Interviewer: The target is a cupin from Gammaproteobacteria, and the starting design is a 74-residue minibinder.

Target sequence: MVGNLFSNIPVLTLGELFEDVIVTDFTRIQRIVSRGQSSPEGFWYDQPENELVVIIQGKGVLEFENGDRMDMEVGDFAAIPAHRKHRVAWTDPDTETIWLAIFY

Starting design: LNEDLMNDREKHILYIVRGLSAGLKDDERFAEEMLGRARRYRDGGANDLLTDVRIRAAEEALEAARERRRAREQ

Predicted structure:
């Protein structure tokens, strides 16, 4: 399979775009595109998979239920264990942020 | 992350992410080291072709990022 993580970015309206890149029995890899979106107030992701997420373009902030906060830029990654509640607190409104998320 | 608790598939994924992270930060030597480790850490019974696809995708993403950075710096 050949692709380009930086191309074919659609016009975002209200929410982030989630696109499956690779799906196997044991691993799911998504491209997530943001521009100024954040998780709704009071919303927390709580997922059964472990996640490693990397910013490959742009900037964003992750927030965890315990108050931990990660200000992330290109090259930064976060390891999110299964069931650790988290949310997107902020994404840069001035450019597209591209996240590569690996669920395993 | 406690690597001692990770199986080979999880280590494989970690080293791909570390390689991508390092390459995006212009640490090409460390990026190559991490991607080399990813090639050595296969999950038990994993398809070798799928491992190669993951590594190739990371390498292509790094090259694309380098090209975009060079364009911005000109």
């Amino acid at each position: 399979m050949v692709g380009n993580l930086f191309s074919n970015i659609p016009v975002l309206t209200l929410g982030e775009l989630f696109e499956d890149v690779i799906v196997t029995d044991f691993t799911r890899i998504q491209r997530i595109v943001s521009r100024g979106q954040s998780s709704p107030e009071g919303f927390w992701y709580d997922q059964p998979e472990n996640e490693l997420v990397v910013i490959i373009q742009g900037k964003g902030v992750l927030e965890f239920e315990n108050g931990d906060r990660m200000d992330m830029e290109v090259g930064d990654f976060a390891a999110i264990p299964a069931h650790r509640k988290h949310r997107v607190a902020w994404t840069d409104p001035d450019t597209e942020t591209i996240w590569l998320a690996i669920f395993y | 992350l406690n690597e001692d608790l990770m199986n080979d598939r999880e280590k494989h994924i970690l080293y791909i992410v570390r390689g991508l992270s390092a390459g995006l930060k212009d640490d090409e030597r460390f990026a190559e080291e991490m991607l080399g480790r990813a090639r050595r850490y296969r999950d038990g019974g994993a398809n070798d072709l799928l491992t190669d696809v993951r590594i190739r995708a990371a390498e292509e993403a790094l090259e694309a990022a380098r090209e975009r950075r060079r364009a911005r710096e000109q």

How does the binder sit?

Designer: It lays two helices against a largely hydrophobic face of the target's strands. Along helix 1, binder Ile13 meets target Ile102 and Tyr104, binder Val17 meets target Leu52, Val54 and Phe77, and binder Leu24 meets target Ile56, Val74 and Gly75. Helix 3 reaches target Thr24, Phe6 and Gln57. All structures and binding effects here are a model's predictions, plausible but unmeasured.

Interviewer: Each candidate alters the incumbent, the best binder so far. Is swapping leucine 50 to alanine likely to strengthen binding?

Designer: No, it is predicted to weaken it. Binder Leu50, on helix 3, rests against target Thr24, and with alanine the model cannot place the binder reliably. The helix may depend on that contact in this design, so leucine stays.

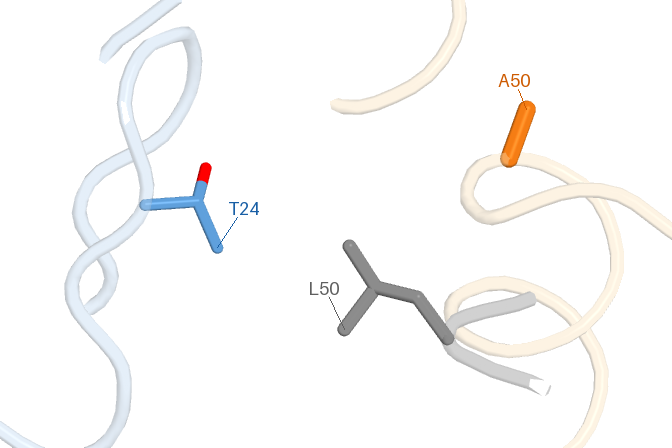
Leucine 50 to alanine, overlaid on the earlier pose, with the old side chain gray, the new one orange and target Thr24 blue. The close-ups each come from a single predicted structure, whose polar contacts are dashed; the text follows the consensus of the predictions, so the two can differ.

Interviewer: Is the lysine 25 to arginine candidate a stronger binder?

Designer: No, it is modelled as weaker. Binder Lys25, on helix 1, lies against target Gly75 and forms a salt bridge with target Asp76. Arginine keeps the charge, yet the pose becomes uncertain. Perhaps its broad, flat tip fits less well.

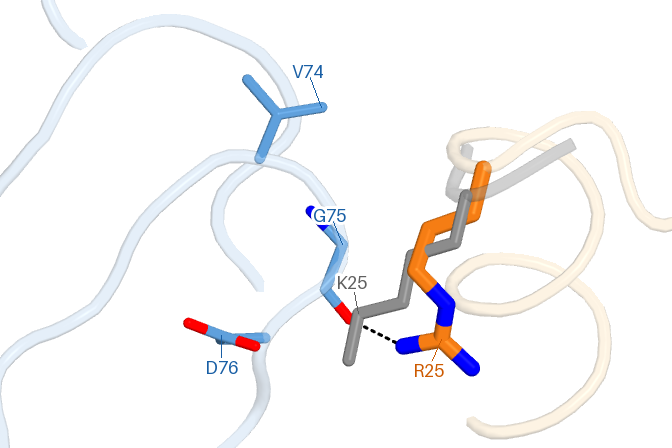
Lysine 25 to arginine, beside target Val74, Gly75 and Asp76.

Interviewer: Does leucine 24 to tryptophan, with arginine 68 to asparagine, bind more strongly than the incumbent?

Designer: No, predicted binding is far weaker. Binder Leu24 sits against target Ile56, Val74 and Gly75, while binder Arg68, on helix 3, touches target Phe6 and hydrogen bonds to target Gln57. The candidate has no dependable placement. Tryptophan could be too bulky or asparagine too short, but the effects cannot be separated.

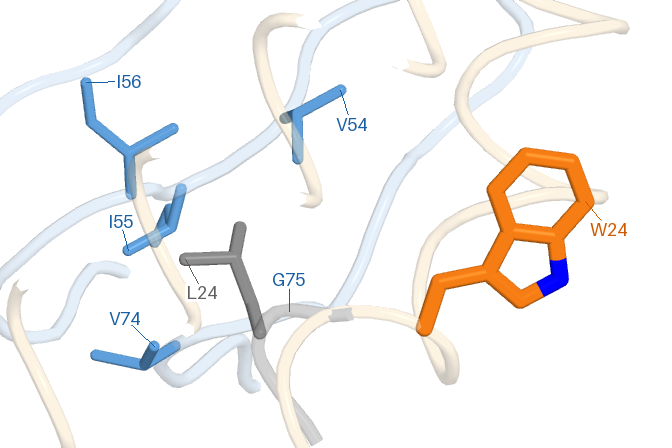
Leucine 24 to tryptophan, overlaid on the earlier pose near target Ile56, Val74 and Gly75.

Interviewer: If alanine 57 to isoleucine is the only difference, does binding stay the same?

Designer: No, computed binding increases greatly, and this becomes the incumbent. Binder Ala57, on helix 3, has no lasting contact, whereas isoleucine just reaches target Leu5 and Leu100. Binder Ile13 also gains target Phe26 and Thr27, and binder Leu20 gains target Val54, though binder Arg68 leaves target Phe6. Since the direct contact is light, the added hydrophobic bulk may work by reseating the whole binder.

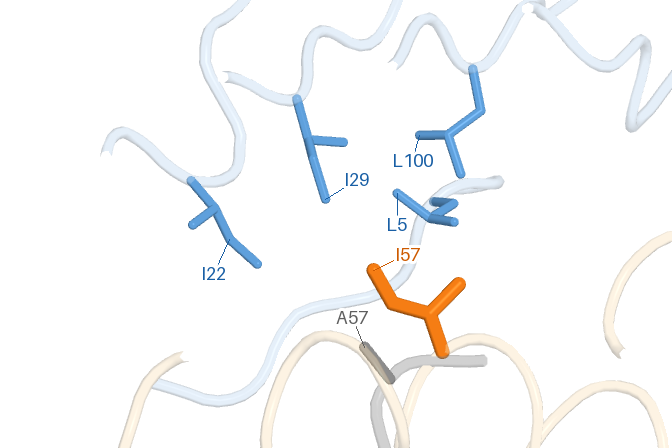
Alanine 57 to isoleucine, with target Leu5, Ile22, Ile29 and Leu100.

Interviewer: With Ile57 in the binder, does leucine 50 to alanine tighten or loosen the modelled complex?

Designer: It tightens the modelled complex and is carried forward. Binder Leu50 presses on target Ile22 and Thr24, while alanine grazes those and target Thr27 and Ile29. Binder Leu49 now settles on target Ile22 and binder Ile57 on target Leu100, although binder Ile13 gives up target Phe26 and Thr27. The same swap thus has opposite effects in two backgrounds. Plausibly, once isoleucine anchors helix 3, a smaller residue lets it sit closer.

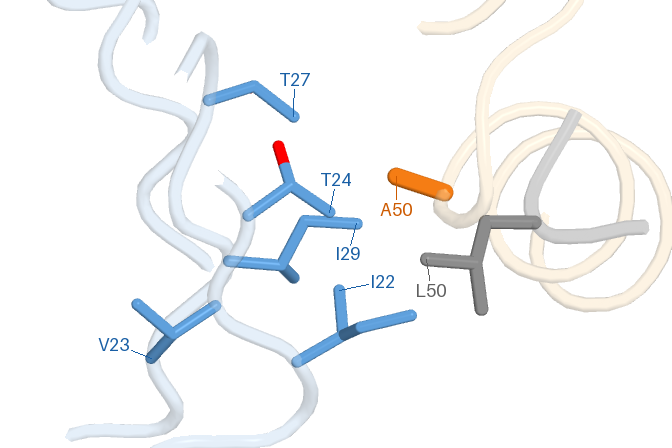
Leucine 50 to alanine, with target Ile22, Thr24, Thr27 and Ile29.

Interviewer: Is glutamate 60 to histidine likely to strengthen binding?

Designer: No, the prediction is neutral, so glutamate stays. Binder Glu60, on helix 3, only brushes target Gly3, and histidine finds no consistent partner. The position seems too peripheral for this change to matter.

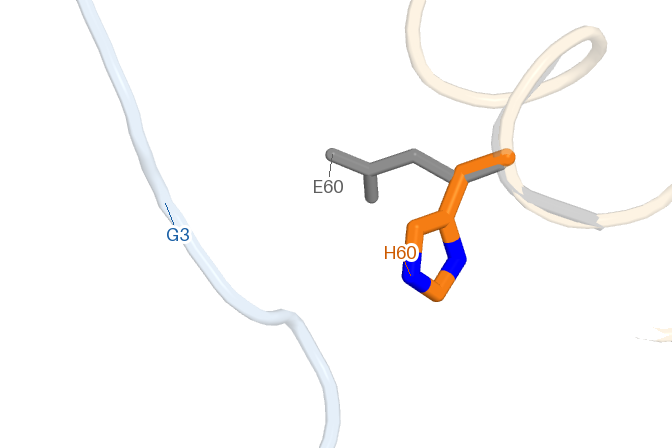
Glutamate 60 to histidine, near target Gly3.

Interviewer: Does leucine 24 to isoleucine make a stronger binder?

Designer: No, it is predicted to be much weaker. The fit of binder Leu24 against target Ile56, Val74 and Gly75 gives way to an uncertain pose. Isoleucine is equally large and similarly hydrophobic but branches nearer the backbone, which suggests that this patch is sensitive to shape.

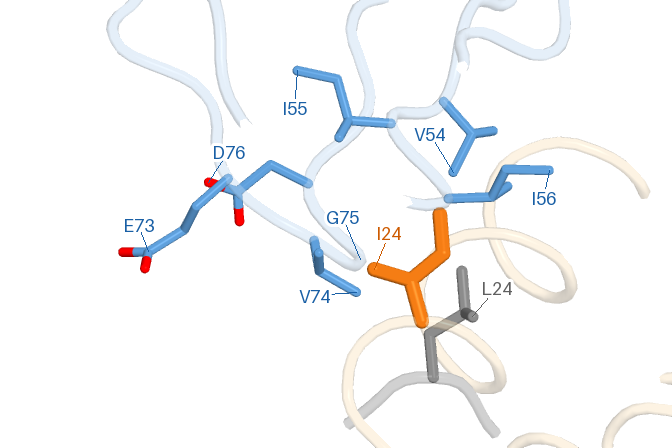
Leucine 24 to isoleucine, overlaid on the earlier pose near target Ile56, Val74 and Gly75.

Interviewer: Is a candidate with leucine 24 to glutamine and leucine 49 to glycine stronger than the incumbent?

Designer: No, it is computed to be far weaker, with no reliable pose. Glutamine puts a polar amide where leucine meets target Ile56 and Val74. Glycine removes the side chain covering target Ile22 and may loosen helix 3. Either could hurt, though the result fits a preference for leucine at binder position 24.

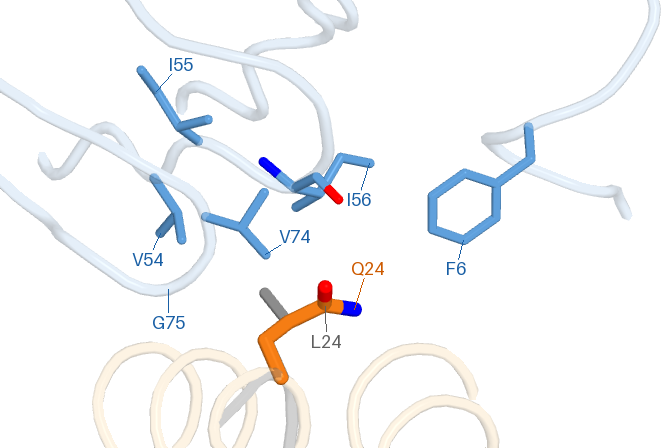
Leucine 24 to glutamine, overlaid on the earlier pose near target Val54, Ile56 and Val74.

Interviewer: If only leucine 49 changes, to isoleucine, does binding remain the same?

Designer: Yes, it is expected to stay about the same, and the incumbent stands. Both side chains lie against target Ile22. This spot at the start of helix 3 apparently tolerates either branching pattern.

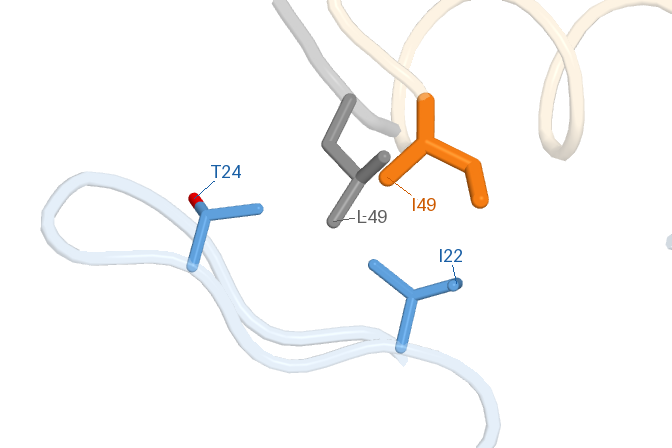
Leucine 49 to isoleucine, beside target Ile22 and Thr24.

Interviewer: In the model, does leucine 20 to phenylalanine tighten or loosen the complex?

Designer: It loosens the modelled complex greatly. Binder Leu20, on helix 1, contacts target Val54, and with phenylalanine the binder has no convincing placement. A rigid aromatic ring may need more room than there is between helix and strand.

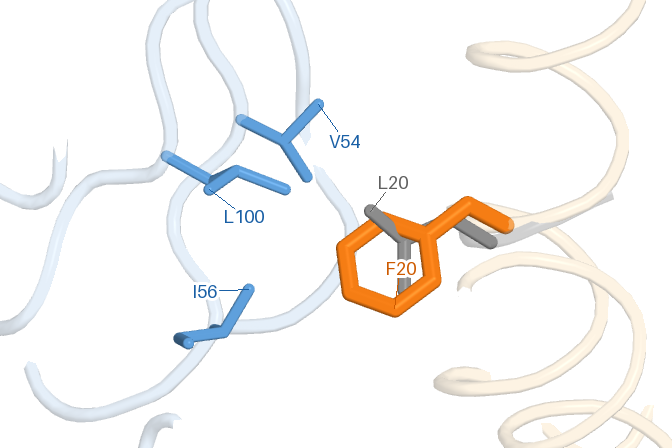
Leucine 20 to phenylalanine, with target Val54, Ile56 and Leu100.

Interviewer: Is isoleucine 57 to leucine likely to strengthen binding?

Designer: No, it is predicted to be about neutral, so isoleucine stays. Both residues cover target Leu5 and Leu100, although in the candidate binder Leu20 loses contact with target Val54. Either aliphatic shape seems able to bridge the gap that alanine leaves.

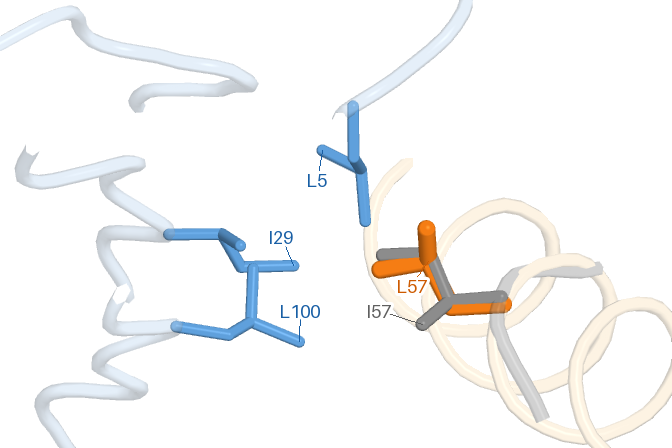
Isoleucine 57 to leucine, with target Leu5, Ile29 and Leu100.

Interviewer: Do lysine 25 to methionine and arginine 54 to proline give a stronger binder?

Designer: No, a far weaker one in the model, and its pose is unresolved. Methionine cannot keep the salt bridge from binder Lys25 to target Asp76. Binder Arg54 lies against target Ile29 and Ile102, and proline there could distort helix 3 because it lacks a backbone amide hydrogen. Neither swap can be singled out.

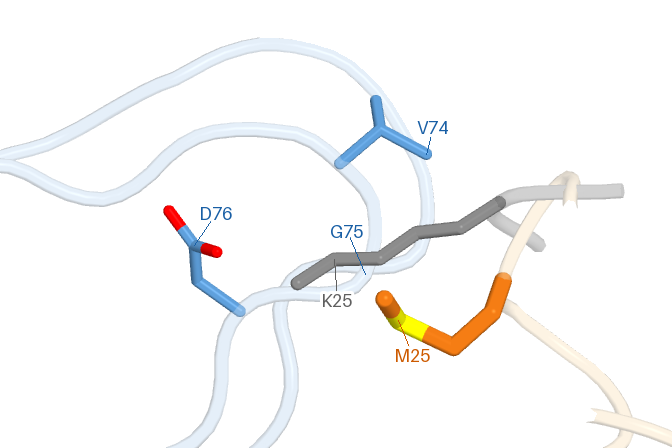
Lysine 25 to methionine, overlaid on the earlier pose near target Val74, Gly75 and Asp76.

Interviewer: Is the glutamate 10 to tryptophan candidate stronger than the incumbent?

Designer: No, it is predicted to be far weaker. Like binder Glu10, tryptophan touches target Tyr104 from helix 1. Binder Arg54 gains a hydrogen bond to target Thr27, but binder Leu1 loses target Ala79 and binder Arg9 loses its packing against target Phe26. The large ring may push this end of the binder out of position.

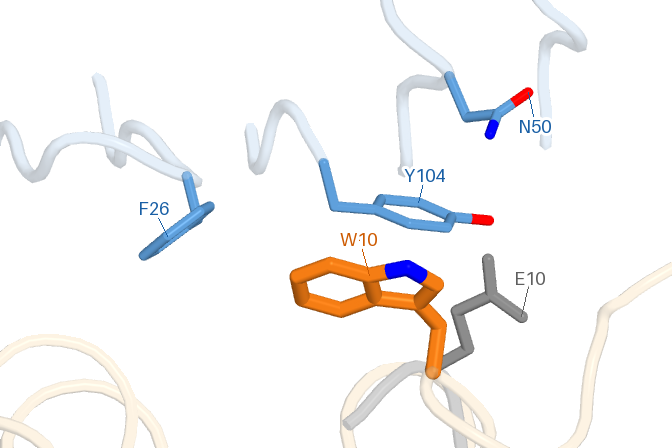
Glutamate 10 to tryptophan, with target Phe26, Asn50 and Tyr104.

Interviewer: With glutamate 10 to isoleucine and isoleucine 13 to serine as the only differences, is binding unchanged?

Designer: No, computed binding falls sharply, and no trustworthy pose emerges. Both original residues touch target Tyr104, and binder Ile13 also covers target Ile102. Small, polar serine would probably leave that hydrophobic patch exposed, but the swap at position 10 may contribute too.

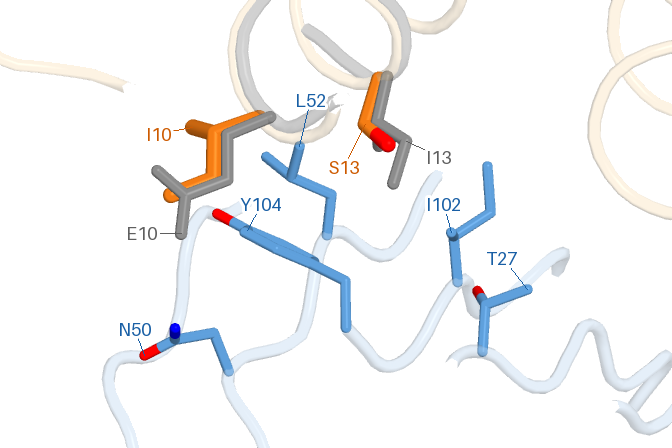
Isoleucine 13 to serine and glutamate 10 to isoleucine, overlaid on the earlier pose near target Leu52, Ile102 and Tyr104.

Interviewer: Do leucine 49 to serine and arginine 54 to alanine tighten or loosen the complex?

Designer: They tighten the modelled complex greatly, and both enter the incumbent. Binder Leu49 rests on target Ile22, while serine merely skims target Ile22 and Thr24. Alanine likewise keeps only a light touch on target Ile29 and Ile102, the arginine's partners. Meanwhile binder Asp48, in the loop before helix 3, moves against target Thr24 and hydrogen bonds to it and to target Thr27. Binder Val17 loses target Val54. Smaller side chains may let the aspartate reach the threonines, but the credit belongs to the pair.

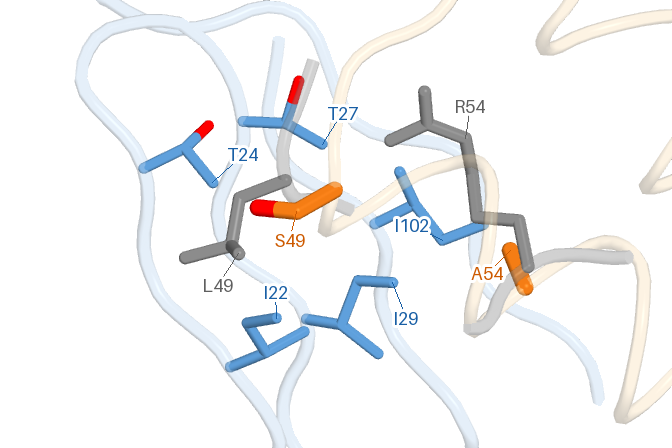
Arginine 54 to alanine and leucine 49 to serine, with target Ile22, Thr24, Thr27, Ile29 and Ile102.

Interviewer: In this background, is isoleucine 57 to leucine likely to strengthen binding?

Designer: No, the prediction is again neutral, and isoleucine remains. Binder Ile57 now contacts target Val2, Leu5 and Leu100, while leucine keeps only target Leu5. The contacts do not explain why that loss costs so little.

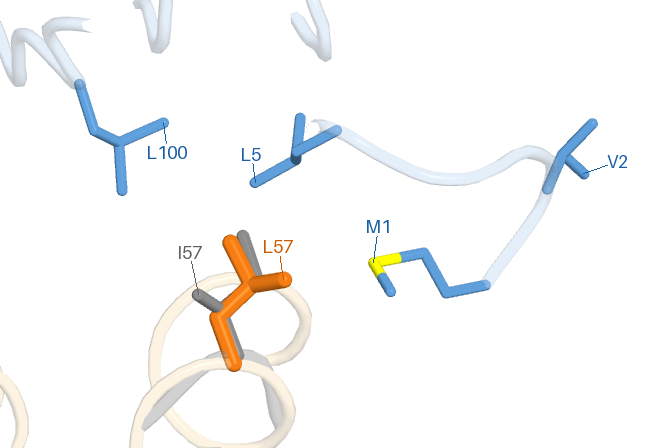
Isoleucine 57 to leucine, with target Met1, Val2, Leu5 and Leu100.

Interviewer: Is the arginine 9 to leucine candidate a stronger binder?

Designer: No, it is expected to be weaker. Binder Arg9, on helix 1, lies along target Phe26 and hydrogen bonds to target Thr27, and leucine only grazes them. Binder Glu10 gains a hydrogen bond to target Tyr104, but binder Leu1 loses target Ala79 and binder Ala50 loses target Ile22. This target loop seems to suit a long side chain with a polar tip.

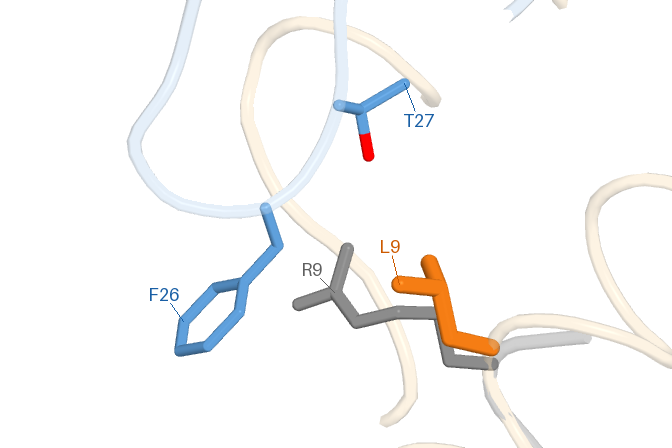
Arginine 9 to leucine, beside target Phe26 and Thr27.

Interviewer: Does arginine 56 to glutamate bind more strongly than the incumbent?

Designer: No, they are about equivalent in the model, so arginine stays. Binder Arg56, on helix 3, leans on target Val2, while glutamate brushes target Met1 and Val2. Tolerance of a reversed charge suggests that this contact contributes little.

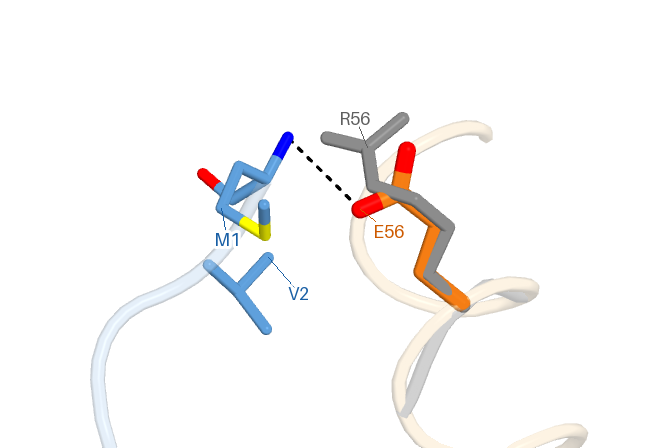
Arginine 56 to glutamate, near target Met1 and Val2.

Interviewer: Which design comes out best overall?

Designer: The one carrying alanine 57 to isoleucine, leucine 50 to alanine, leucine 49 to serine and arginine 54 to alanine. It is predicted to bind far better than the start, with a confidently modelled interface.

Final design: LNEDLMNDREKHILYIVRGLSAGLKDDERFAEEMLGRARRYRDGGANDSATDVAIRIAEEALEAARERRRAREQ

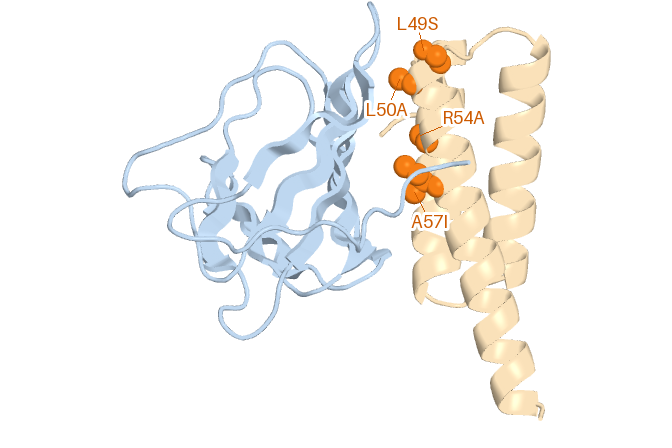
The whole final complex, with the target pale blue, the binder pale orange and the side chains that differ from the start as orange spheres.

Interviewer: What does this target want from a binder?

Designer: The predictions favor an aliphatic stripe along binder helix 1, made of Ile13, Val17, Leu20 and Leu24, with leucine's particular shape preferred at 24. Polar contacts flank it, from binder Arg9 to target Thr27 and from binder Lys25 to target Asp76.

On binder helix 3, they favor isoleucine or leucine at 57, facing target Leu5. With isoleucine there, they favor alanine at 50, then serine at 49 together with alanine at 54, an arrangement in which binder Asp48 hydrogen bonds to target Thr24 and Thr27. Binder positions 56 and 60 tolerate the swaps tried.

They disfavor aromatic bulk at binder positions 10 and 20, replacing binder Arg9, Leu24 or Lys25, and trimming position 50 before helix 3 has its hydrophobic anchor. Serine at 13 and proline at 54 also look risky, although each appears only alongside another swap.